# Designing a minibinder against a PNK FHA domain

## The starting design

The target is a PNK FHA domain-containing protein from Euacanthomorphacea fish, possibly represented here by a single domain.

Target sequence: MSGFDLVPVDGGDHVHLPPGKTVVGRGPFLGVSDKRVSRQHGLLENLNGQLRLKPIHLNPCFVQSSLSDDPRPLQKDSWHLLHHGDLFSLLPGRFIYEVVAVGREERTPRYSLPQMLCSPSPSNVEETNSPSSSPKQVC

Starting design: NEKEELLEKLEKAEQNFFEFNLMMFKRYIKAMKKFKKKLKKKGGGGGDDDDDDDDDDEDEVTLDDLKQLFLNFIDAQYYFLKKIKKLKKKIKKQ

Predicted complex (target, then binder):
């Protein structure tokens, strides 16, 4: 069974996409609170293992082939095919997500670390004499 | 060579900026027309409205939508212009 995850390039939580259509934008699904991103900003559709993005709001979505390429705005209401490793974003240079195909074994994202590395497991701090650094927060 | 790669990146960035502006201009005009139609319906007193049809798909445009669109357009202008300016400075130093 093939599916897709959206992996934020800044190291935030990975987001699994269900089959079918999913609205993306500001809100808890992507964890985006910036009001410049619309609540219904784009529509992702996983159809038989192919992922595509349709911008559905006045504010555009963007794509870029790599982080070093320029983001390019997409036309509203037109579907754009996304492949494994492609990037899309909700603002130019911000809220950039890598598309990662899952269930096929190809799975290390190039642009962000797995979220589990940013989650704290308790480090090995002993209460004895080592002042450990305080790993803290989420990354 | 490196200067030639920078020149290609600059040309592409300028074309992307131009295409973005065309797309946003079209979106802004369409949004303004929808907002203006809503204001005429709210005016009430006359029937100076164009035809009261609600067939325009329910894409109502609010004042907040226009403000958000304008602010996002301004942010994107700064992003593209800053990138273009950096490329021009790099090319000049080659």
């Amino acid at each position: 069974m093939s599916g897709f995850d959206l992996v934020p390039v800044d190291g935030g939580d990975h987001v699994h996409l269900p089959p079918g259509k999913t609205v993306v934008g500001r809100g808890p699904f992507l964890g985006v609170s910036d009001k410049r991103v619309s609540r219904q900003h784009g529509l992702l559709e996983n159809l038989n293992g192919q992922l595509r993005l349709k911008p559905i709001h006045l504010n555009p979505c963007f794509v870029q082939s790599s982080l070093s390429d320029d983001p390019r705005p997409l036309q509203k209401d037109s579907w754009h095919l996304l492949h494994h490793g492609d990037l899309f974003s909700l603002l130019p240079g911000r809220f950039i997500y890598e598309v990662v195909a899952v269930g096929r074994e190809e799975r290390t994202p190039r642009y962000s670390l797995p979220q589990m590395l940013c989650s704290p497991s308790p480090s090995n701090v002993e209460e004895t004499n080592s002042p450990s650094s305080s790993p803290k927060q989420v990354c | 060579n490196e200067k030639e790669e920078l020149l290609e990146k600059l040309e592409k960035a300028e074309q992307n900026f131009f295409e973005f502006n065309l797309m946003m201009f079209k979106r802004y005009i369409k949004a303004m027309k929808k907002f203006k139609k809503k204001l005429k319906k709210k005016g009430g007193g006359g029937g100076d409205d164009d035809d009261d049809d609600d067939d325009d798909d329910e894409d109502e445009v609010t004042l907040d939508d226009l403000k958000q669109l304008f602010l996002n357009f301004i942010d994107a202008q700064y992003y593209f212009l800053k990138k273009i300016k950096k490329l021009k400075k790099k090319i000049k130093k080659q």

The 94-residue binder has two helices joined by a loop rich in glycine and aspartate, and it starts without a reliable placement on the target. All structures and outcomes here are model predictions, not experimental findings. Each new design is built from, and compared with, the best one so far, called the working design.

## The target's Asp70–Pro73 stretch and the binder's loop

Design 1 makes the change Asn16→Ala in the first helix, after which the target is predicted to be bound far better. The binder now has a defined pose, with Ala16 resting against target Asp70. Alanine is small and favors helices more than asparagine does, so it may both steady the helix and allow a closer approach, though there are no dependable earlier contacts to compare. This becomes the working design.

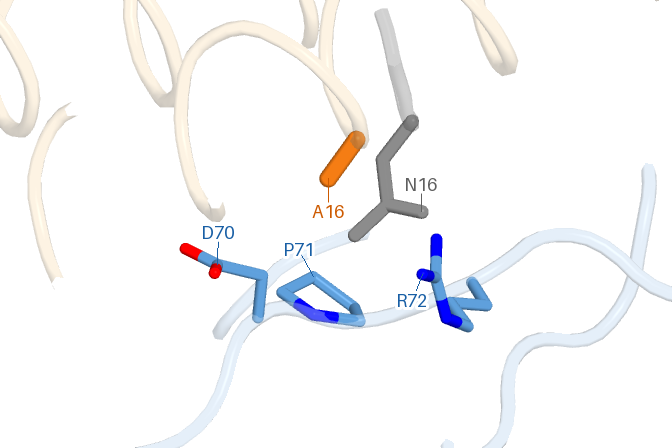
Binder Asn16→Ala beside target Asp70, Pro71 and Arg72, with the old side chain gray, the new one orange and target residues blue. Here and below, any dashes link polar atoms that lie close in one sampled model; some don't hold up in repeat predictions, and the text doesn't count them.

Design 2 tries Phe80→Met in the second helix, a change that severely compromises predicted affinity. Binder Phe80 lies against target Pro71, whereas with methionine the model cannot place the binder reliably. An aromatic face stacks well on a proline ring, and a flexible chain is probably a poor substitute despite being hydrophobic. Phe80 stays.

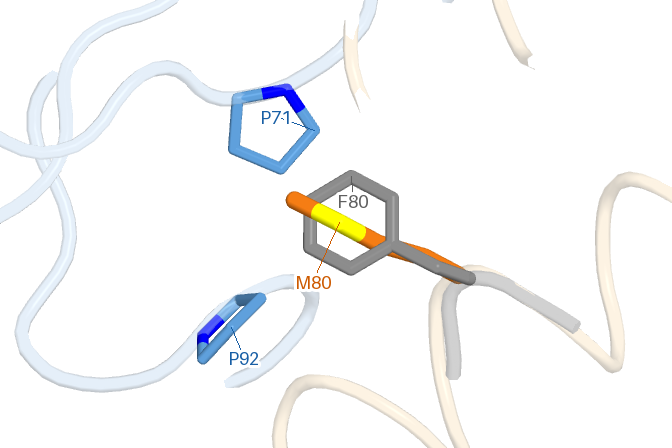
Binder Phe80→Met with target Pro71 and Pro92.

Design 3 combines Met23→Val in the first helix with Tyr79→Phe in the second. Per the model, the pair probably boosts affinity. Binder Met23 reaches target Pro73, Leu74 and Gln75, while the shorter valine touches only Pro73. Phe79 keeps the tyrosine's contacts with target Pro71, Pro92 and Gly93, and losing the hydroxyl may suit that largely nonpolar patch. The contacts do not show which change helps, and both are carried forward.

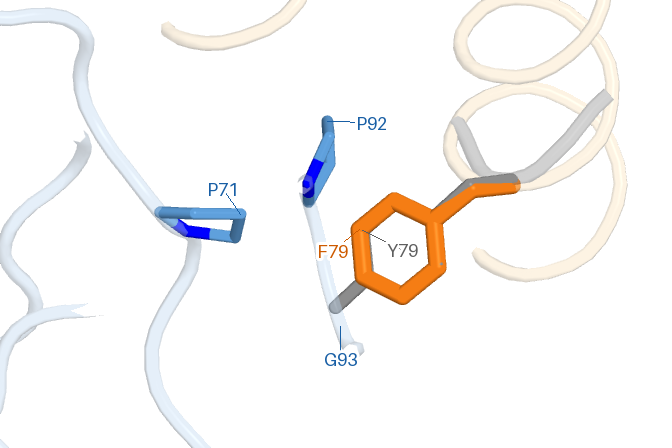
Binder Tyr79→Phe with target Pro71, Pro92 and Gly93.

Design 4 introduces Glu19→Ser in the first helix and Phe79→Ser in the second, and the target is expected to be bound far worse. In the working design, binder Glu19 forms a salt bridge with target Arg72, and Phe79 covers the proline patch. Serine offers neither the charge nor the broad surface, and the pose becomes uncertain. Either loss could be responsible, and neither change is kept.

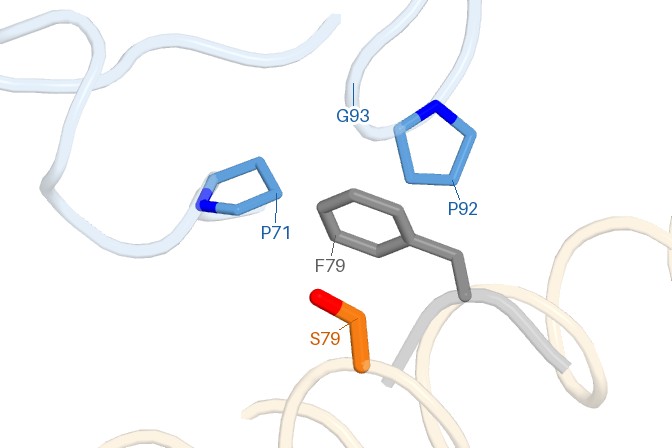
Binder Phe79→Ser with target Pro71, Pro92 and Gly93.

Design 5 places Glu58→Pro in the binder's loop, which leaves predicted affinity about the same. Neither residue makes lasting contact with the target, so removing a charge and stiffening the backbone here seem to matter little. The working design keeps Glu58.

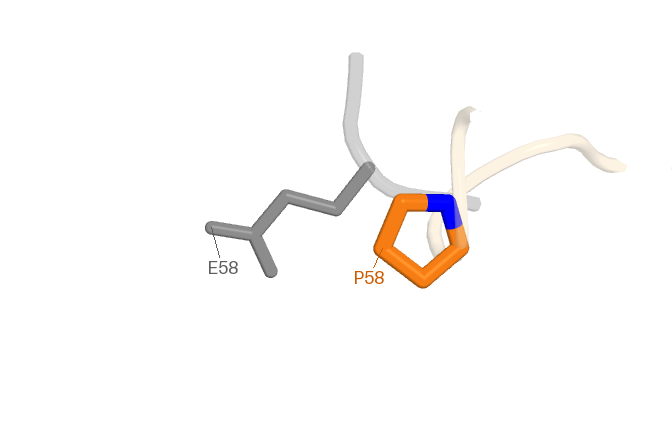
Binder Glu58→Pro, with no target residue near enough to draw.

## Around target Arg36, Leu58 and Asn59

Design 6 pairs Lys12→Glu in the first helix with Leu69→Trp in the second, and the model suggests that affinity improves. Binder Lys12 only grazes target Asp70. Glu12 sits near target Asp69 and Asp70, a meeting of like charges that offers no obvious benefit. Binder Leu69 touches target Leu58 and Asn59, while tryptophan rests on Leu58 alone.

New contacts appear elsewhere too: binder Arg27 meets target Leu58, binder Asp65 hydrogen-bonds to target His57, and binder Gln68 reaches target Ser38. The large indole ring may help seat this part of the binder, but this comparison cannot separate the changes. Both enter the working design.

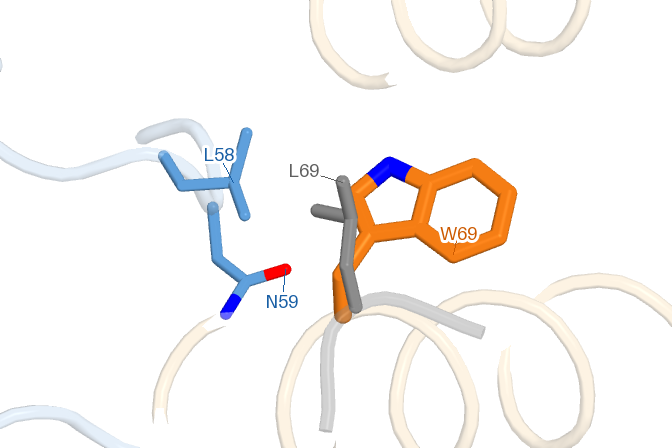
Binder Leu69→Trp with target Leu58 and Asn59.

Design 7 changes Asn72→Glu in the second helix, and predicted binding becomes far weaker. Binder Asn72 lies against target Arg36 and Asn59, hydrogen-bonding to the backbone of the former and also to the latter. Glutamate keeps a bond to Asn59 but leaves Arg36 for target Phe62 and Leu91. Binder Gln68 also loses its hold on Arg36 and the target's Lys35 backbone, and now bonds to Asn59 through its own backbone.

An acid near an arginine might look attractive, but no salt bridge forms. The site probably prefers a short, neutral amide that can both donate and accept hydrogen bonds. Asn72 stays.

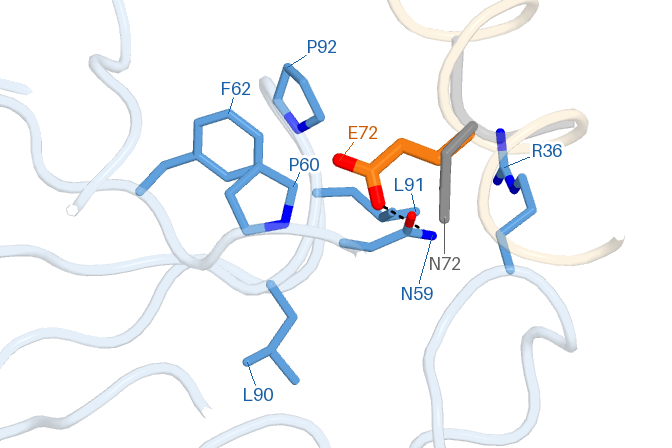
Binder Asn72→Glu among target residues including Arg36, Asn59, Phe62 and Leu91.

Design 8 makes Trp69→Leu and Phe80→Tyr, both in the second helix, and together they compromise predicted affinity. Tyr80 preserves the ring's contacts with target Pro71 and Pro92 and adds a hydrogen bond to the Pro71 backbone. Leu69 still touches target Leu58, and binder Ala16 gains contact with target Arg72. However, binder Asp65 loses target His57, and binder Gln68 loses target Lys35 and Arg36. The added bond evidently does not offset the losses, although tyrosine's own effect is unknown. Neither change is adopted.

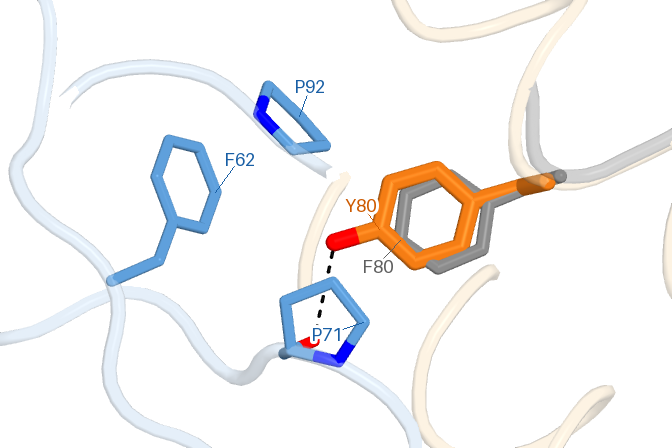
Binder Phe80→Tyr with target Phe62, Pro71 and Pro92.

Design 9 combines the neighboring changes Gln68→Ile and Trp69→Leu, which, per the model, probably lower affinity. Binder Gln68 hydrogen-bonds to target His57, Asn59 and the Lys35 backbone. Isoleucine's side chain cannot make such bonds, and it only brushes Lys35, Arg36 and Asn59. Leu69 touches target Leu58 and Asn59, but binder Glu19, Arg27 and Asp65 lose contacts with target Pro73, Leu58 and His57, respectively. The working design is unchanged.

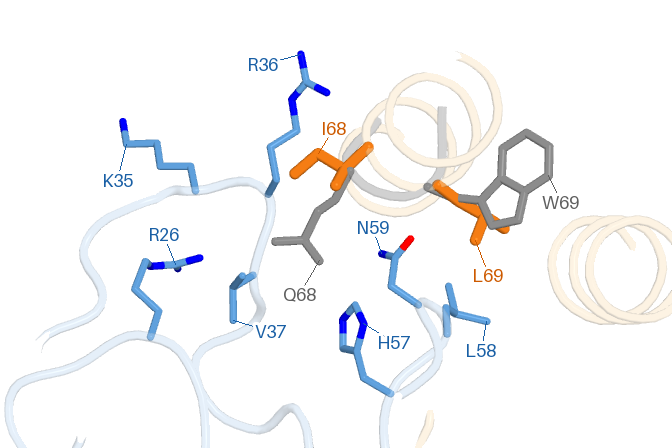
Binder Gln68→Ile and Trp69→Leu with target residues including Lys35, Arg36, His57, Leu58 and Asn59.

Design 10 makes Trp69→Leu alone, and the target is predicted to be bound less well. Leucine still reaches target Leu58, but the contacts that binder Arg27, Asp65 and Gln68 gained in design 6 disappear. This isolates a benefit of tryptophan, which seems to lie in supporting the surrounding interface. The same reversion could account for the declines in designs 8 and 9. Trp69 stays.

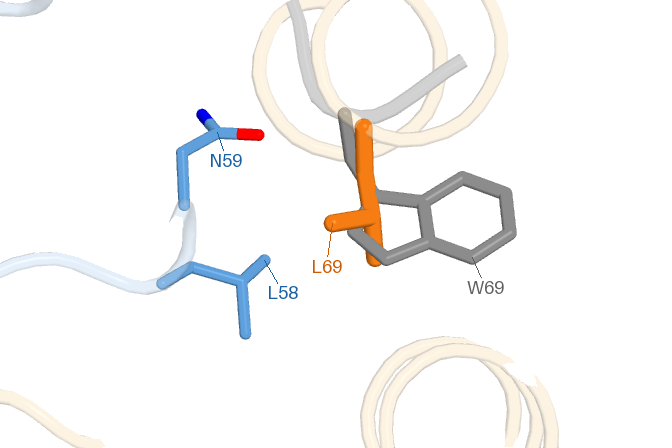
Binder Trp69→Leu with target Leu58 and Asn59.

Design 11 makes Gln68→Ile alone, a change that largely spares predicted affinity. The glutamine's hydrogen bonds and its contact with target Ser38 go, leaving isoleucine against target Arg36. Packing on the arginine's carbon chain may compensate, or those bonds may contribute little overall. This points to the loss of tryptophan as the likelier cause in design 9. With no gain from the change, Gln68 is retained.

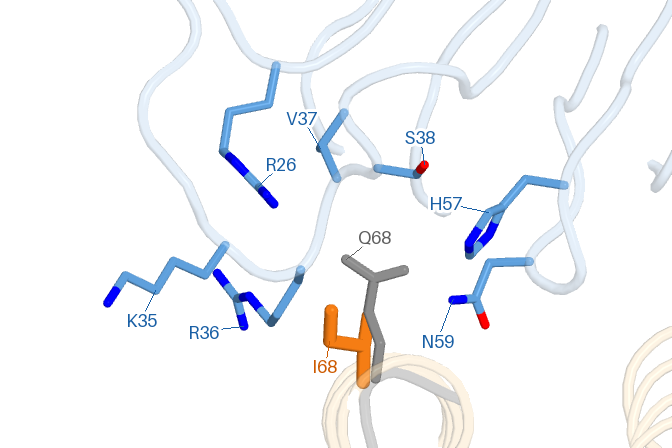
Binder Gln68→Ile with target residues including Lys35, Arg36, Ser38, His57 and Asn59.

## The target's Ser68–Asp70 loop and the Arg36 side

Design 12 reverses a charge in the second helix with Lys83→Glu, and the model indicates a large drop in affinity. Binder Lys83 forms a salt bridge with target Asp70 and hydrogen-bonds to the backbone of target Ser68 and Asp69. Glutamate makes no stable contact. It cannot donate those bonds and is probably repelled by the acidic loop. Lys83 stays.

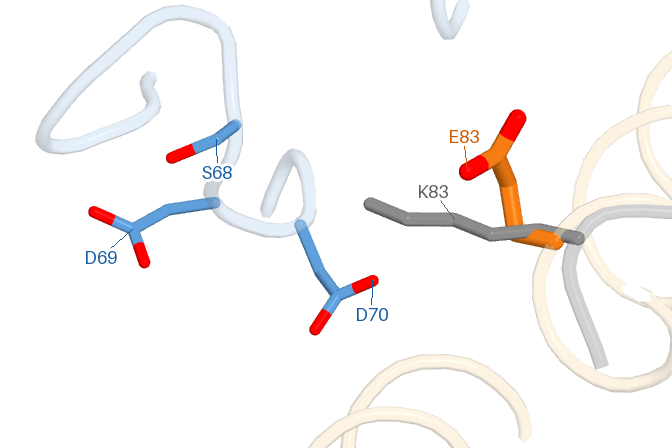
Binder Lys83→Glu with target Ser68, Asp69 and Asp70.

Design 13 carries Gln68→Ser and Ala76→Ile in the second helix, and the target is expected to be bound much more weakly. The working design has Gln68 reaching target Lys35, Arg36 and their neighbors, and Ala76 against target Pro92. The new design has no dependable pose. Since position 68 tolerates losing its hydrogen bonds, crowding by the branched Ile76 is a plausible cause, but serine may also be too small at 68. Neither change is kept.

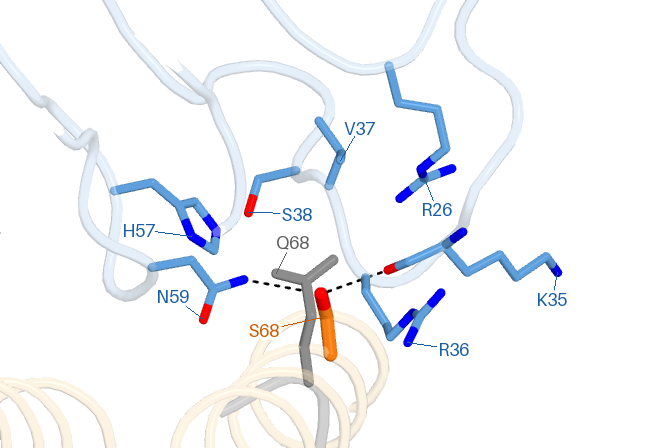
Binder Gln68→Ser with target residues including Lys35, Arg36, Ser38, His57 and Asn59.

Design 14 joins Tyr28→Trp in the first helix with Asn72→Asp in the second, sharply compromising predicted affinity. Binder Tyr28 makes only glancing contact with target Leu58, while Asn72 bonds to target Arg36 and Asn59. After the changes, the binder's placement is unreliable. Aspartate matches asparagine's size but adds charge and lacks its hydrogen-bond donor, which fits the result with glutamate. The bulkier Trp28 could also contribute, and both changes are dropped.

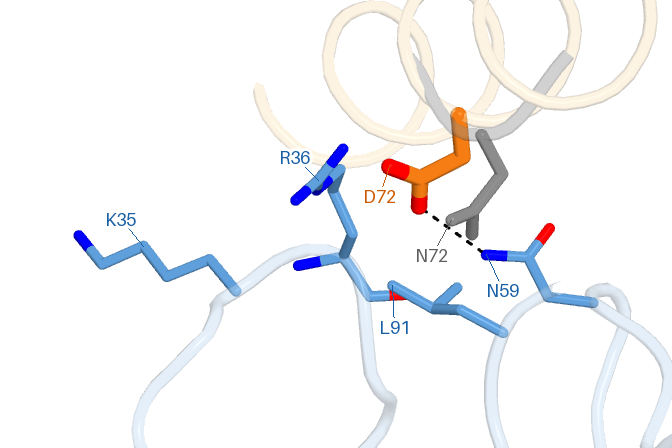
Binder Asn72→Asp with target Lys35, Arg36, Asn59 and Leu91.

Design 15 makes Leu66→Tyr and Leu71→Thr in the second helix, which, per the model, probably lower affinity a great deal. Binder Leu66 skims target Leu58, while tyrosine finds no consistent contact. Thr71 touches target Arg36, as the leucine does. Binder Gln68 gains a hydrogen bond to target Ser38, and binder Ala31 loses target Leu58. These modest shifts hardly explain so large a decline, though threonine's weaker helix preference or altered packing between the helices may matter. Both leucines stay.

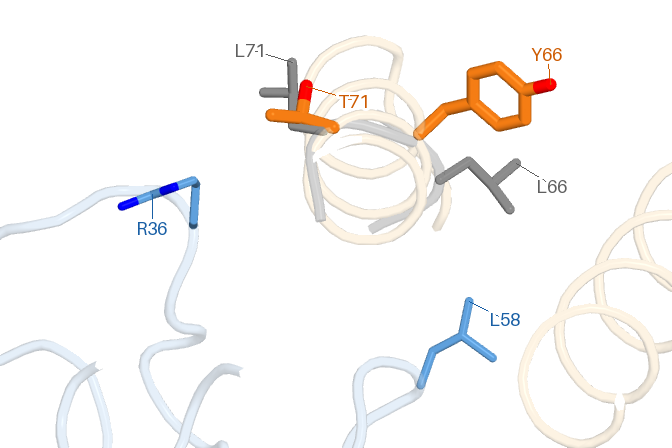
Binder Leu66→Tyr and Leu71→Thr with target Arg36 and Leu58.

Design 16 introduces Ala16→Arg in the first helix and Lys83→Arg in the second, after which predicted binding is far worse. Arg16 keeps alanine's contact with target Asp70 but also presses against the like-charged target Arg72. Arg83 retains the salt bridge to Asp70 and the bond to the target's Ser68 backbone, but loses the bond to Asp69. Binder Glu19 and Gln68 lose contact with target Pro73 and Ser38, respectively, and binder Glu12 is no longer near Asp70. Bulk and repulsion at 16 are plausible causes, as is a poorer fit at 83. Neither arginine is adopted.

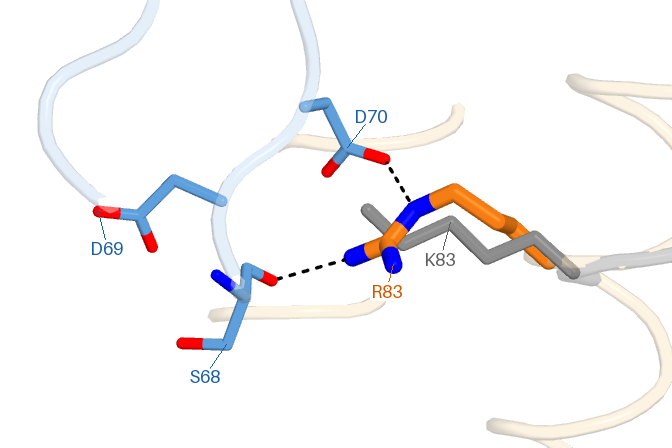
Binder Lys83→Arg with target Ser68, Asp69 and Asp70.

## The assembled interface

The best design overall is design 6, carrying Lys12→Glu, Asn16→Ala, Met23→Val, Leu69→Trp and Tyr79→Phe. It has a confidently modelled interface and is predicted to bind far better than the start.

Final design: NEKEELLEKLEEAEQAFFEFNLVMFKRYIKAMKKFKKKLKKKGGGGGDDDDDDDDDDEDEVTLDDLKQWFLNFIDAQYFFLKKIKKLKKKIKKQ

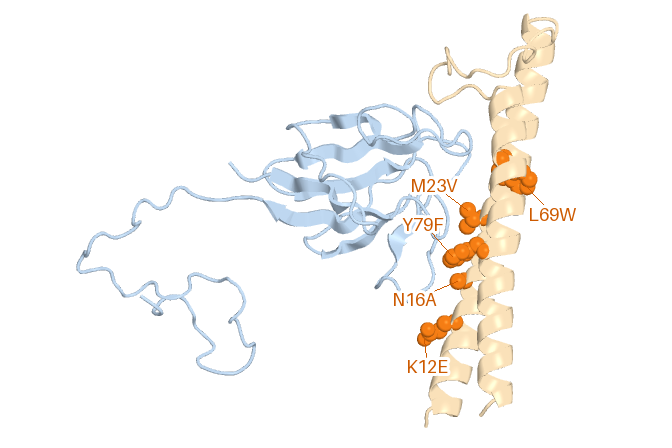
The whole final complex, with the target pale blue, the binder pale orange and side chains that differ from the start shown as orange spheres.

## What this target wants from a binder

The predictions favor two helices lying across a surface made mostly of target loops. The clearest preferences, each supported by a single change, are a small alanine at binder position 16 against target Asp70, tryptophan at 69 on target Leu58, a neutral asparagine at 72 by target Arg36 and Asn59, an aromatic ring at 80 on target Pro71, and lysine at 83 facing the target's Ser68–Asp70 loop.

Paired changes give weaker support to Glu19 opposite target Arg72, Val23 on target Pro73, a small Ala76 against target Pro92, Phe79 over the proline patch, and leucines at 66 and 71. Binder Arg27, which bonds to the backbone of target His57, Leu58 and Leu74, and binder Asp75, which pairs with target Arg36, also take part but are untested. Glu12 has no demonstrated benefit of its own. There is some freedom at 68, which accepts isoleucine, and at loop position 58, which accepts proline.

The predictions argue against acids at 72 or 83, methionine at 80, a return to asparagine at 16 or leucine at 69 and, less certainly, added bulk at 16 or 76. They favor a good overall fit more than any extra hydrogen bond, so each change is best judged together with what happens to its neighbors.